# Designing a minibinder against the C-terminal domain of Spo0A

The target was the C-terminal part of the sporulation initiation factor Spo0A.

Target sequence: MNETEKILCSIGITPNFKGYGYILEAVDILHEHPHKSMEGLYKEIQCKYKVKTWQSVRNAIRYCVARLQVKSNKEAFEKIFEIKLQEDTNIKNSVFLQLIAKNRHY

Starting binder sequence: SEERERLKKIVKKIAKEILKEAKKKGEPLTEEEVLKILKKYGVEKVEDIVIMKTGDVAAFFSFGNYKFEIFAFLEENEVKAFVVGRVDE

The predicted pose of the binder on its target:
Amino acid sequence: MNETEKILCSIGITPNFKGYGYILEAVDILHEHPHKSMEGLYKEIQCKYKVKTWQSVRNAIRYCVARLQVKSNKEAFEKIFEIKLQEDTNIKNSVFLQLIAKNRHY
Amino acid sequence: SEERERLKKIVKKIAKEILKEAKKKGEPLTEEEVLKILKKYGVEKVEDIVIMKTGDVAAFFSFGNYKFEIFAFLEENEVKAFVVGRVDE
């Protein structure tokens, strides 16, 4: 299990979620191309995984990120990234993916 | 705005109904079943519905002049609703 997978599982994002593999791919892409646009990122993943629309890639990732609103997942995320989320914070996919990509050791 | 807050209350009610119906059924709802609930409340522009093997539901749609995201987390017995923008933005 690589470092990114360990982080995802620790914050409640597990392999049974459709977006899990998409997040792994997104983080790899952003590691190599940190300024990639989000639409470009989703379209690249769409092509690789043969997803009907790039919006479906975005939405599957969005679900995984939204699980940070579950109390135990939120607490784990805050501990790992040393941040404090406000109660009503809606974390964007771009912010989440960049935090994971930057926290990854090569 | 008053419209955004009024619509958000309705949208959160939709999310709660989705959670309730999923628990009542005892197995994951279909996209058609979720869409039927959305249409019941007057939602006509649905971008996507994502249903997990756990039965959790995410729905992405426009309602009035706003874009909404809703999530029903079955095991946690929780719902979330977010306003994520305006329709023409």

Structures and binding outcomes alike were computed rather than measured, with each outcome drawn from an assessment of the predicted interface.

## The binder's sheet and the target's helical face

The first variant carried F71M, and computed binding went down sharply from that of the starting design, which remained the current lead. Binder Phe71, on strand 3, had rested against target Arg62, Tyr63 and Ala66. Methionine is also hydrophobic, but its flexible chain probably could not replace a broad, rigid ring. The variant could not be placed reliably on the target, so its contacts were unknown.

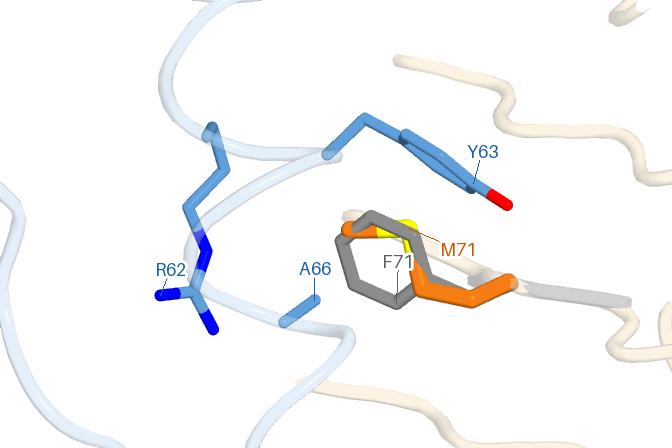
F71M is shown with target Arg62, Tyr63 and Ala66, with the old side chain in gray, the new one in orange and the target's residues in blue. Only one of the repeated predictions is pictured each time, with dashes for its possible hydrogen bonds; the description keeps to bonds found in a majority of the models.

With D48N and V84I together, predicted affinity was far lower. Binder Asp48, on strand 1, had hydrogen-bonded to target Asn59, while binder Val84, on strand 4, only grazed target Asn90. Asparagine removes the charge and turns an acceptor into a donor, which may have spoiled that bond. However, no dependable complex emerged, and the added bulk of isoleucine could also have contributed.

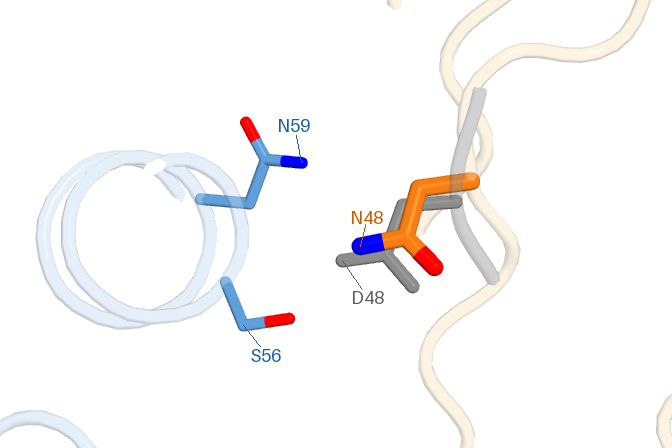
D48N is shown with target Ser56 and Asn59.

Pairing D56Q with E78A sent computed binding down. From strand 2, binder Asp56 had lain against target Tyr63, hydrogen-bonded to it and formed a salt bridge with target Arg67. Binder Glu78, on strand 4, merely brushed target Gln69 and Val70. Glutamine is longer than aspartate and cannot form a salt bridge, making D56Q the likelier cause, although the variant's position was too uncertain to confirm this.

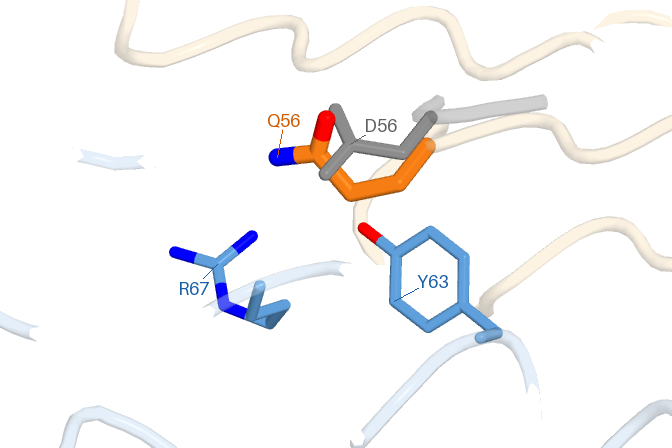
D56Q is shown with target Tyr63 and Arg67.

F71L alone gave a much lower predicted affinity, with no trustworthy binding arrangement. Leucine is branched and shorter than phenylalanine, and it may have been unable to span target Arg62, Tyr63 and Ala66. Together with the methionine result, this suggested that binder position 71 needed shape as well as hydrophobicity.

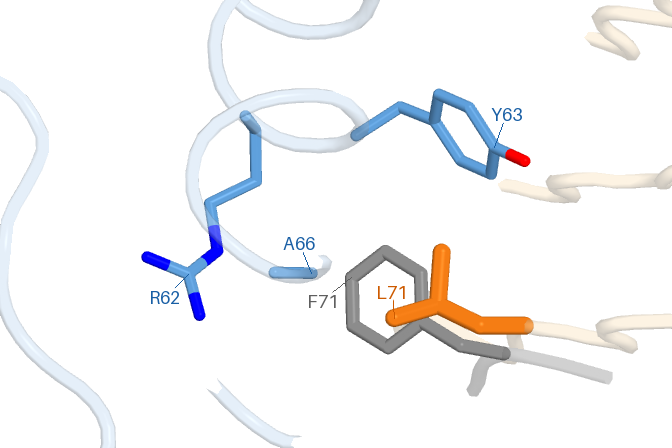
F71L is shown with target Arg62, Tyr63 and Ala66.

Next came K80N, for which computed binding went down steeply. Binder Lys80 had extended from strand 4 to lie against target Gln69. Asparagine lacks both the reach and the positive charge of lysine, and either could have mattered. The variant's placement was unresolved, and that modest original contact did not fully explain so large a drop.

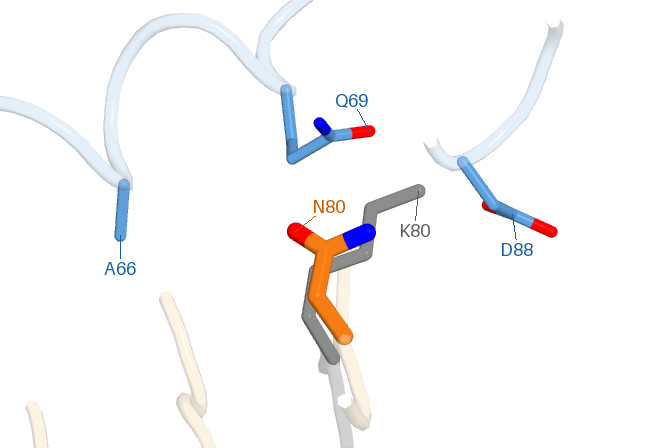
K80N is shown with target Ala66, Gln69 and Asp88.

Two strand 3 substitutions, E69V and F73Y, made predicted affinity far lower and left the complex poorly defined. Binder Glu69 had run alongside target Arg62 and formed a salt bridge with it, which valine cannot do. Binder Phe73 had nestled among target Tyr63, Ala66, Arg67 and Val70, where an added hydroxyl might have been hard to accommodate. Either could have been responsible.

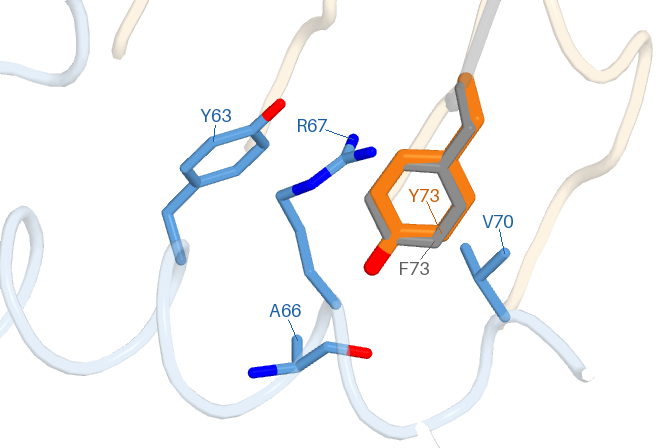
F73Y, with the variant laid onto the earlier design's pose, is shown with target Tyr63, Ala66, Arg67 and Val70.

Computed binding went down heavily when F60I was combined with E76Q. Binder Phe60, on strand 2, had covered target Asn59 and Arg62. The binder's loop residue Glu76 had formed a salt bridge with target Arg67 and leaned on target Val70. The variant gave up an aromatic surface and a complementary charge at once, and it yielded no reliable structure of the complex.

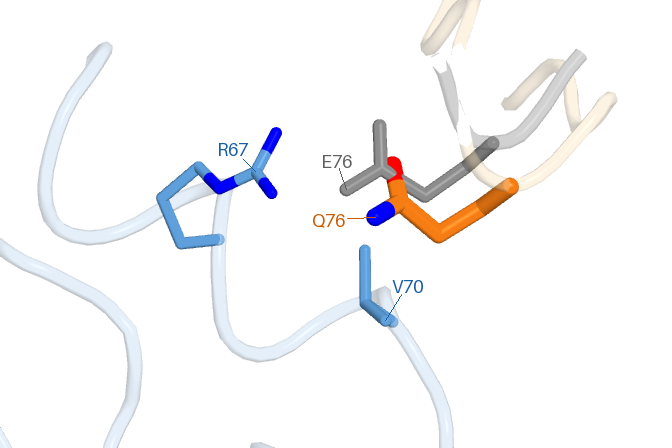
E76Q is shown with target Arg67 and Val70.

For E69I by itself, predicted affinity was much lower, and the binding geometry was uncertain. Isoleucine suits a β-strand and offers hydrophobic surface, but it cannot pair with the charged tip of target Arg62. This isolated substitution suggested that the salt bridge made by binder Glu69 was an important part of the interface.

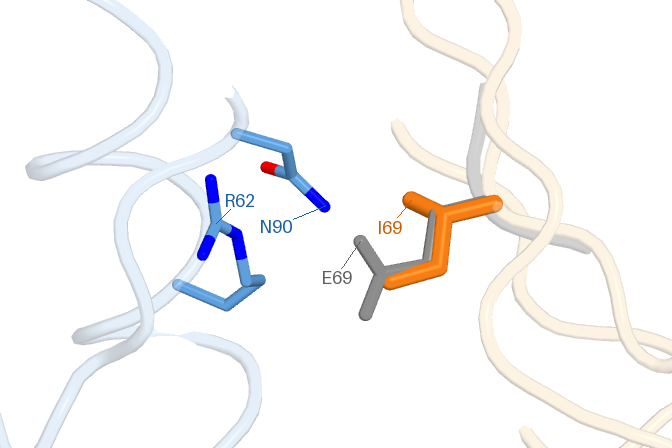
E69I is shown with target Arg62 and Asn90.

The variant with F60S and F73V saw computed binding go down by a wide margin. The original binder rings had covered the target from Asn59 and Arg62 across to Arg67 and Val70. Serine and valine are much smaller and presumably left gaps, though the lack of a credible complex kept this an inference.

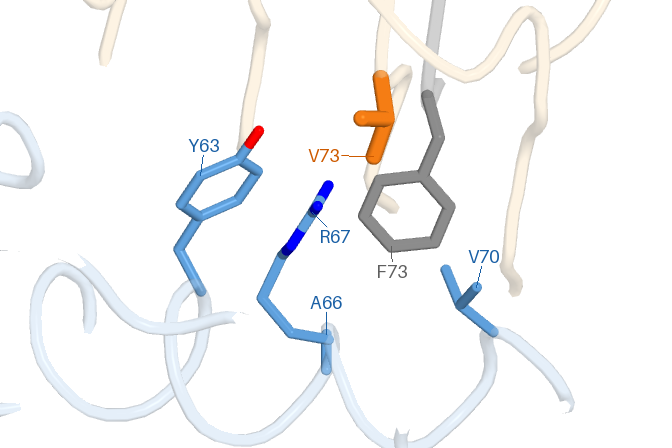
F73V is shown with target Tyr63, Ala66, Arg67 and Val70.

E69W with F71Y produced a far lower predicted affinity and no well-defined placement. Both binder positions had contacted target Arg62. Tryptophan removed the salt-bridging charge and added bulk, while tyrosine added a hydroxyl to the ring beside target Tyr63 and Ala66. Since losing Glu69 had been costly by itself, this variant said little about tyrosine at position 71.

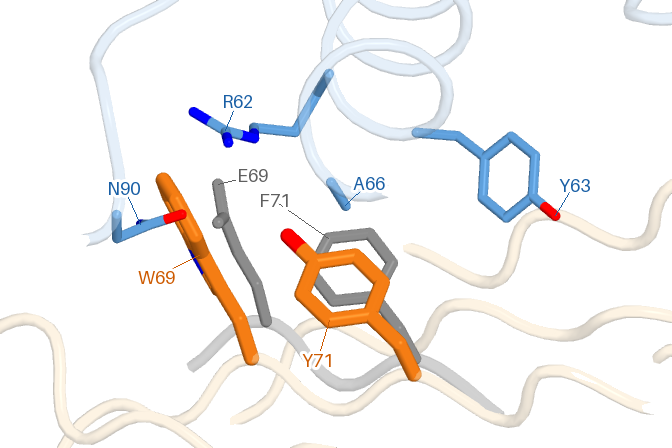
F71Y and E69W are shown with target Arg62, Tyr63, Ala66 and Asn90.

When A58P accompanied F71L, computed binding again went down sharply, and the binder's position remained unclear. Binder Ala58, on strand 2, had only skimmed target Tyr63. Proline lacks a backbone NH and often disrupts sheets, but F71L alone had already caused a large drop, so its effect could not be judged. The starting design was still the current lead.

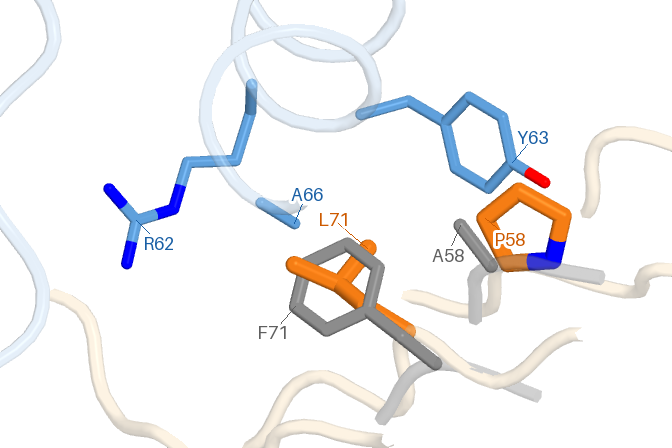
F71L and A58P are shown with target Arg62, Tyr63 and Ala66.

## The outer strands and the target's loops

With V50I and F82Y, computed binding went up, and this variant became the current lead. On strand 1, binder Val50 had scarcely reached target Asn59, whereas the larger Ile50 settled against it. On strand 4, binder Tyr82 kept the contact that phenylalanine had made with target Asn90. Binder Met52 also gained a contact with target Phe17. A closer fit along strand 1 was a plausible explanation, but neither substitution was tested alone.

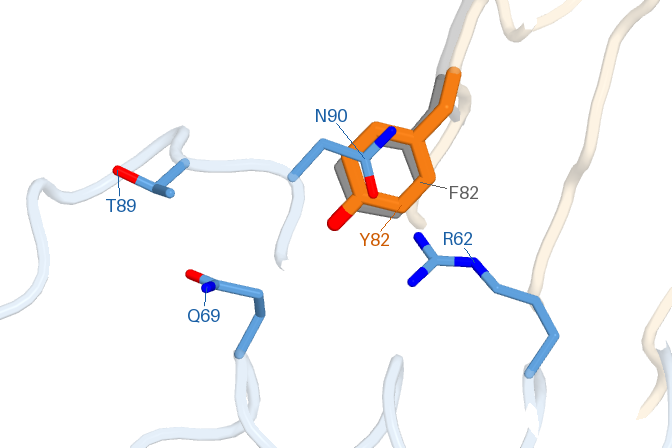
F82Y is shown with target Arg62, Gln69, Thr89 and Asn90.

Adding M52E made predicted affinity higher, and the substitution was carried forward into the current lead. Binder Met52, on strand 1, had touched target Phe17 and Tyr63. Glutamate kept those contacts, lay against target Lys18 and hydrogen-bonded to that residue's backbone. Elsewhere, binder Ile50 now met target Ala60, and binder Ala58 closed against target Tyr63. Glutamate probably suited this site because its carbon chain could still pack while its carboxylate engaged the loop.

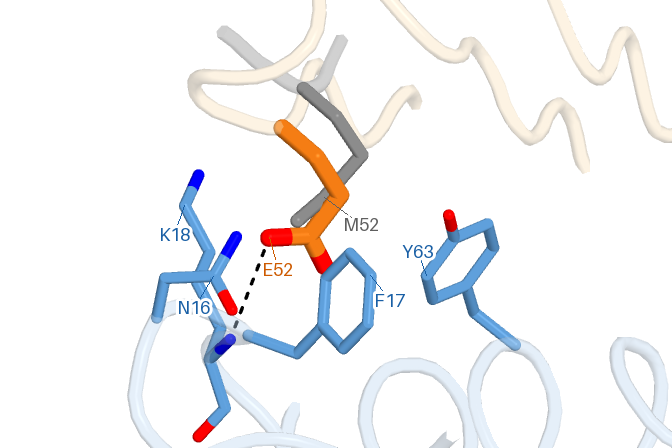
M52E is shown with target Asn16, Phe17, Lys18 and Tyr63.

## The central rings and the surrounding polar contacts

A59I and F73Y together drove computed binding far down from the current lead. Binder position 59, on strand 2, made no consistent target contact before or after. Binder Tyr73 stayed against target Tyr63 and Arg67 and hydrogen-bonded to the backbone of target Ala66, but lost its packing with Ala66 and Val70. Binder Phe71 also lost contact with target Arg62. The hydroxyl may have shifted the central rings, although an effect of Ile59 on the binder's fold could not be excluded.

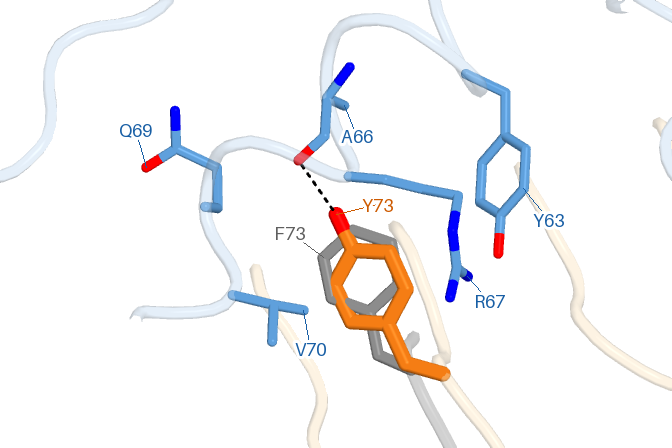
F73Y is shown with target Tyr63, Ala66, Arg67, Gln69 and Val70.

Predicted affinity was lower for D56E combined with Y82D. Binder Glu56 still touched target Tyr63 but lost both the hydrogen bond to it and the salt bridge with target Arg67. Binder Asp82 traded the ring's contact with target Asn90 for a hydrogen bond to target Gln69. A salt bridge between binder Lys80 and target Asp88 also disappeared. The new bond apparently did not offset these losses.

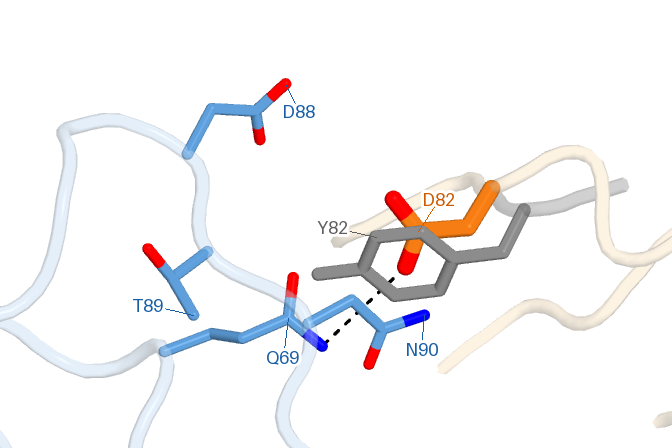
Y82D is shown with target Gln69, Asp88, Thr89 and Asn90.

E47K with F73Y brought a large fall, leaving predicted affinity well below that of the current lead. Binder Glu47, on strand 1, had formed a salt bridge with target Arg58 and a hydrogen bond with target Asn59. Lysine, carrying the same charge as arginine, made no lasting contact. Binder Tyr73 again exchanged packing against target Ala66 for a backbone hydrogen bond, this time keeping its contact with target Val70. Both substitutions could have contributed.

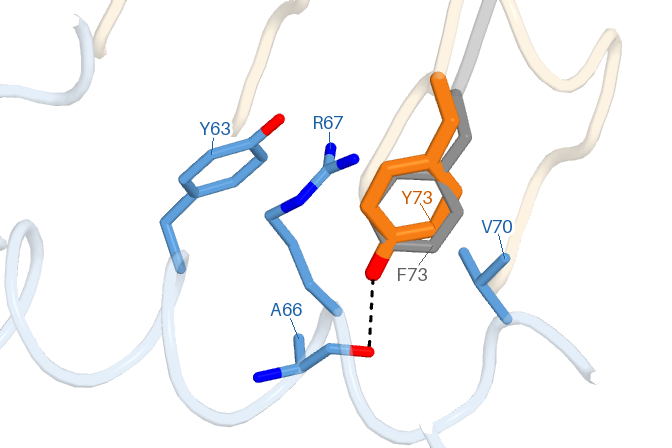
F73Y is shown with target Tyr63, Ala66, Arg67 and Val70.

## The binder's loop and the start of strand 2

Computed binding went up with the loop substitutions K53E and T54S, and both entered the current lead. Binder Lys53 had made no regular target contact, and Glu53 only brushed target Asn16. Binder Thr54 had rested on target Phe17, while Ser54 just grazed target Tyr63. Binder Glu52 also lost its contact with Phe17. These contacts did not explain the gain, though a more negative loop may have suited a target surface bearing Lys18 and Arg67.

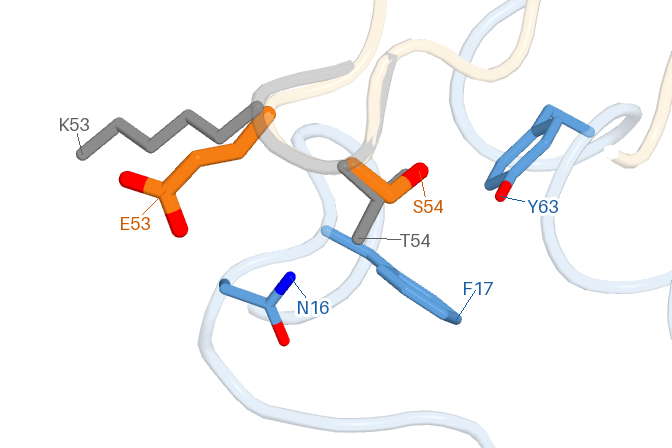
T54S and K53E are shown with target Asn16, Phe17 and Tyr63.

Introduced alone, D56E made predicted affinity much lower than that of the current lead. Binder Glu56 remained against target Tyr63, but the hydrogen bond to Tyr63 and the salt bridge with target Arg67 were again lost. Binder Glu52 regained contact with target Phe17, which did not compensate. Because the charge was unchanged, the extra methylene group probably carried the carboxylate out of position.

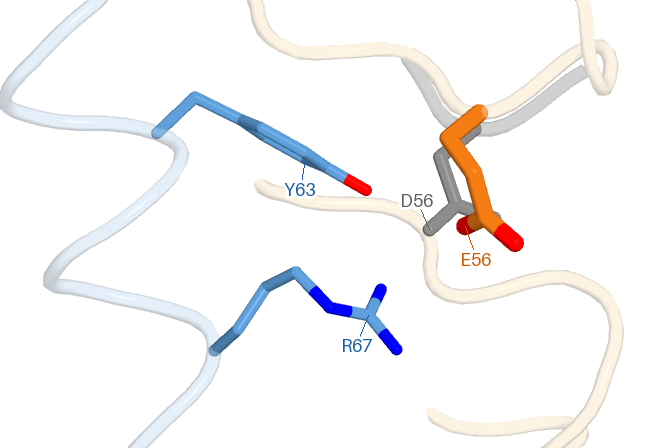
D56E is shown with target Tyr63 and Arg67.

## The interface as a whole

The best design carried V50I, M52E, K53E, T54S and F82Y. Its predicted affinity was far higher than that of the starting design, and its interface was modelled with confidence.

Final binder sequence: SEERERLKKIVKKIAKEILKEAKKKGEPLTEEEVLKILKKYGVEKVEDIIIEESGDVAAFFSFGNYKFEIFAFLEENEVKAYVVGRVDE

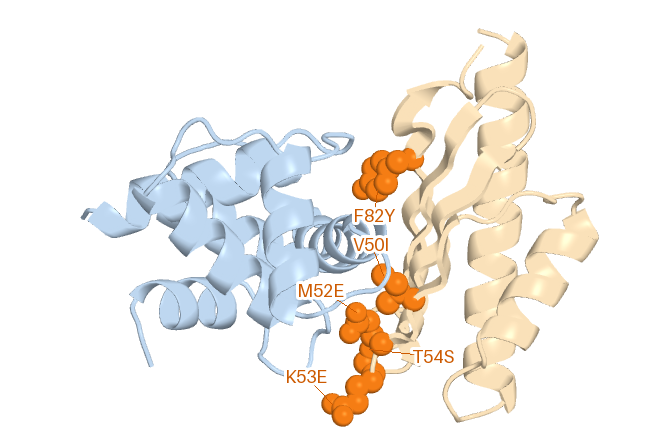
The whole final complex is shown with the target in pale blue, the binder in pale orange and the side chains that differ from the start as orange spheres.

The predictions favored an aromatic center, with binder Phe60, Phe71 and Phe73 covering the target helix from Asn59 to Val70. The evidence was clearest at position 71, where methionine and leucine each sharply lowered computed binding. Positions 60 and 73 were changed only in pairs, but smaller residues at either, or tyrosine at 73, always accompanied large drops.

Around that center, the predictions favored acidic side chains facing the target's arginines: binder Glu47 for Arg58, Glu69 for Arg62, and Asp56 and Glu76 for Arg67. Single substitutions supported a charged residue at 69 and specifically the short aspartate at 56. The binder also retained Asp48 for hydrogen bonding to target Asn59 and the long Lys80 beside target Gln69.

The gains in predicted affinity came at the edges. Binder Glu52, which engaged the backbone of target Lys18, was the only one isolated. Ile50 against target Asn59 and Ala60, Tyr82 against target Asn90, and Glu53 with Ser54 in the loop were favored as members of pairs. Overall, the predictions argued against shrinking the central rings, neutralizing or reversing the acids that face the arginines, shortening Lys80, or lengthening Asp56 even with its charge preserved.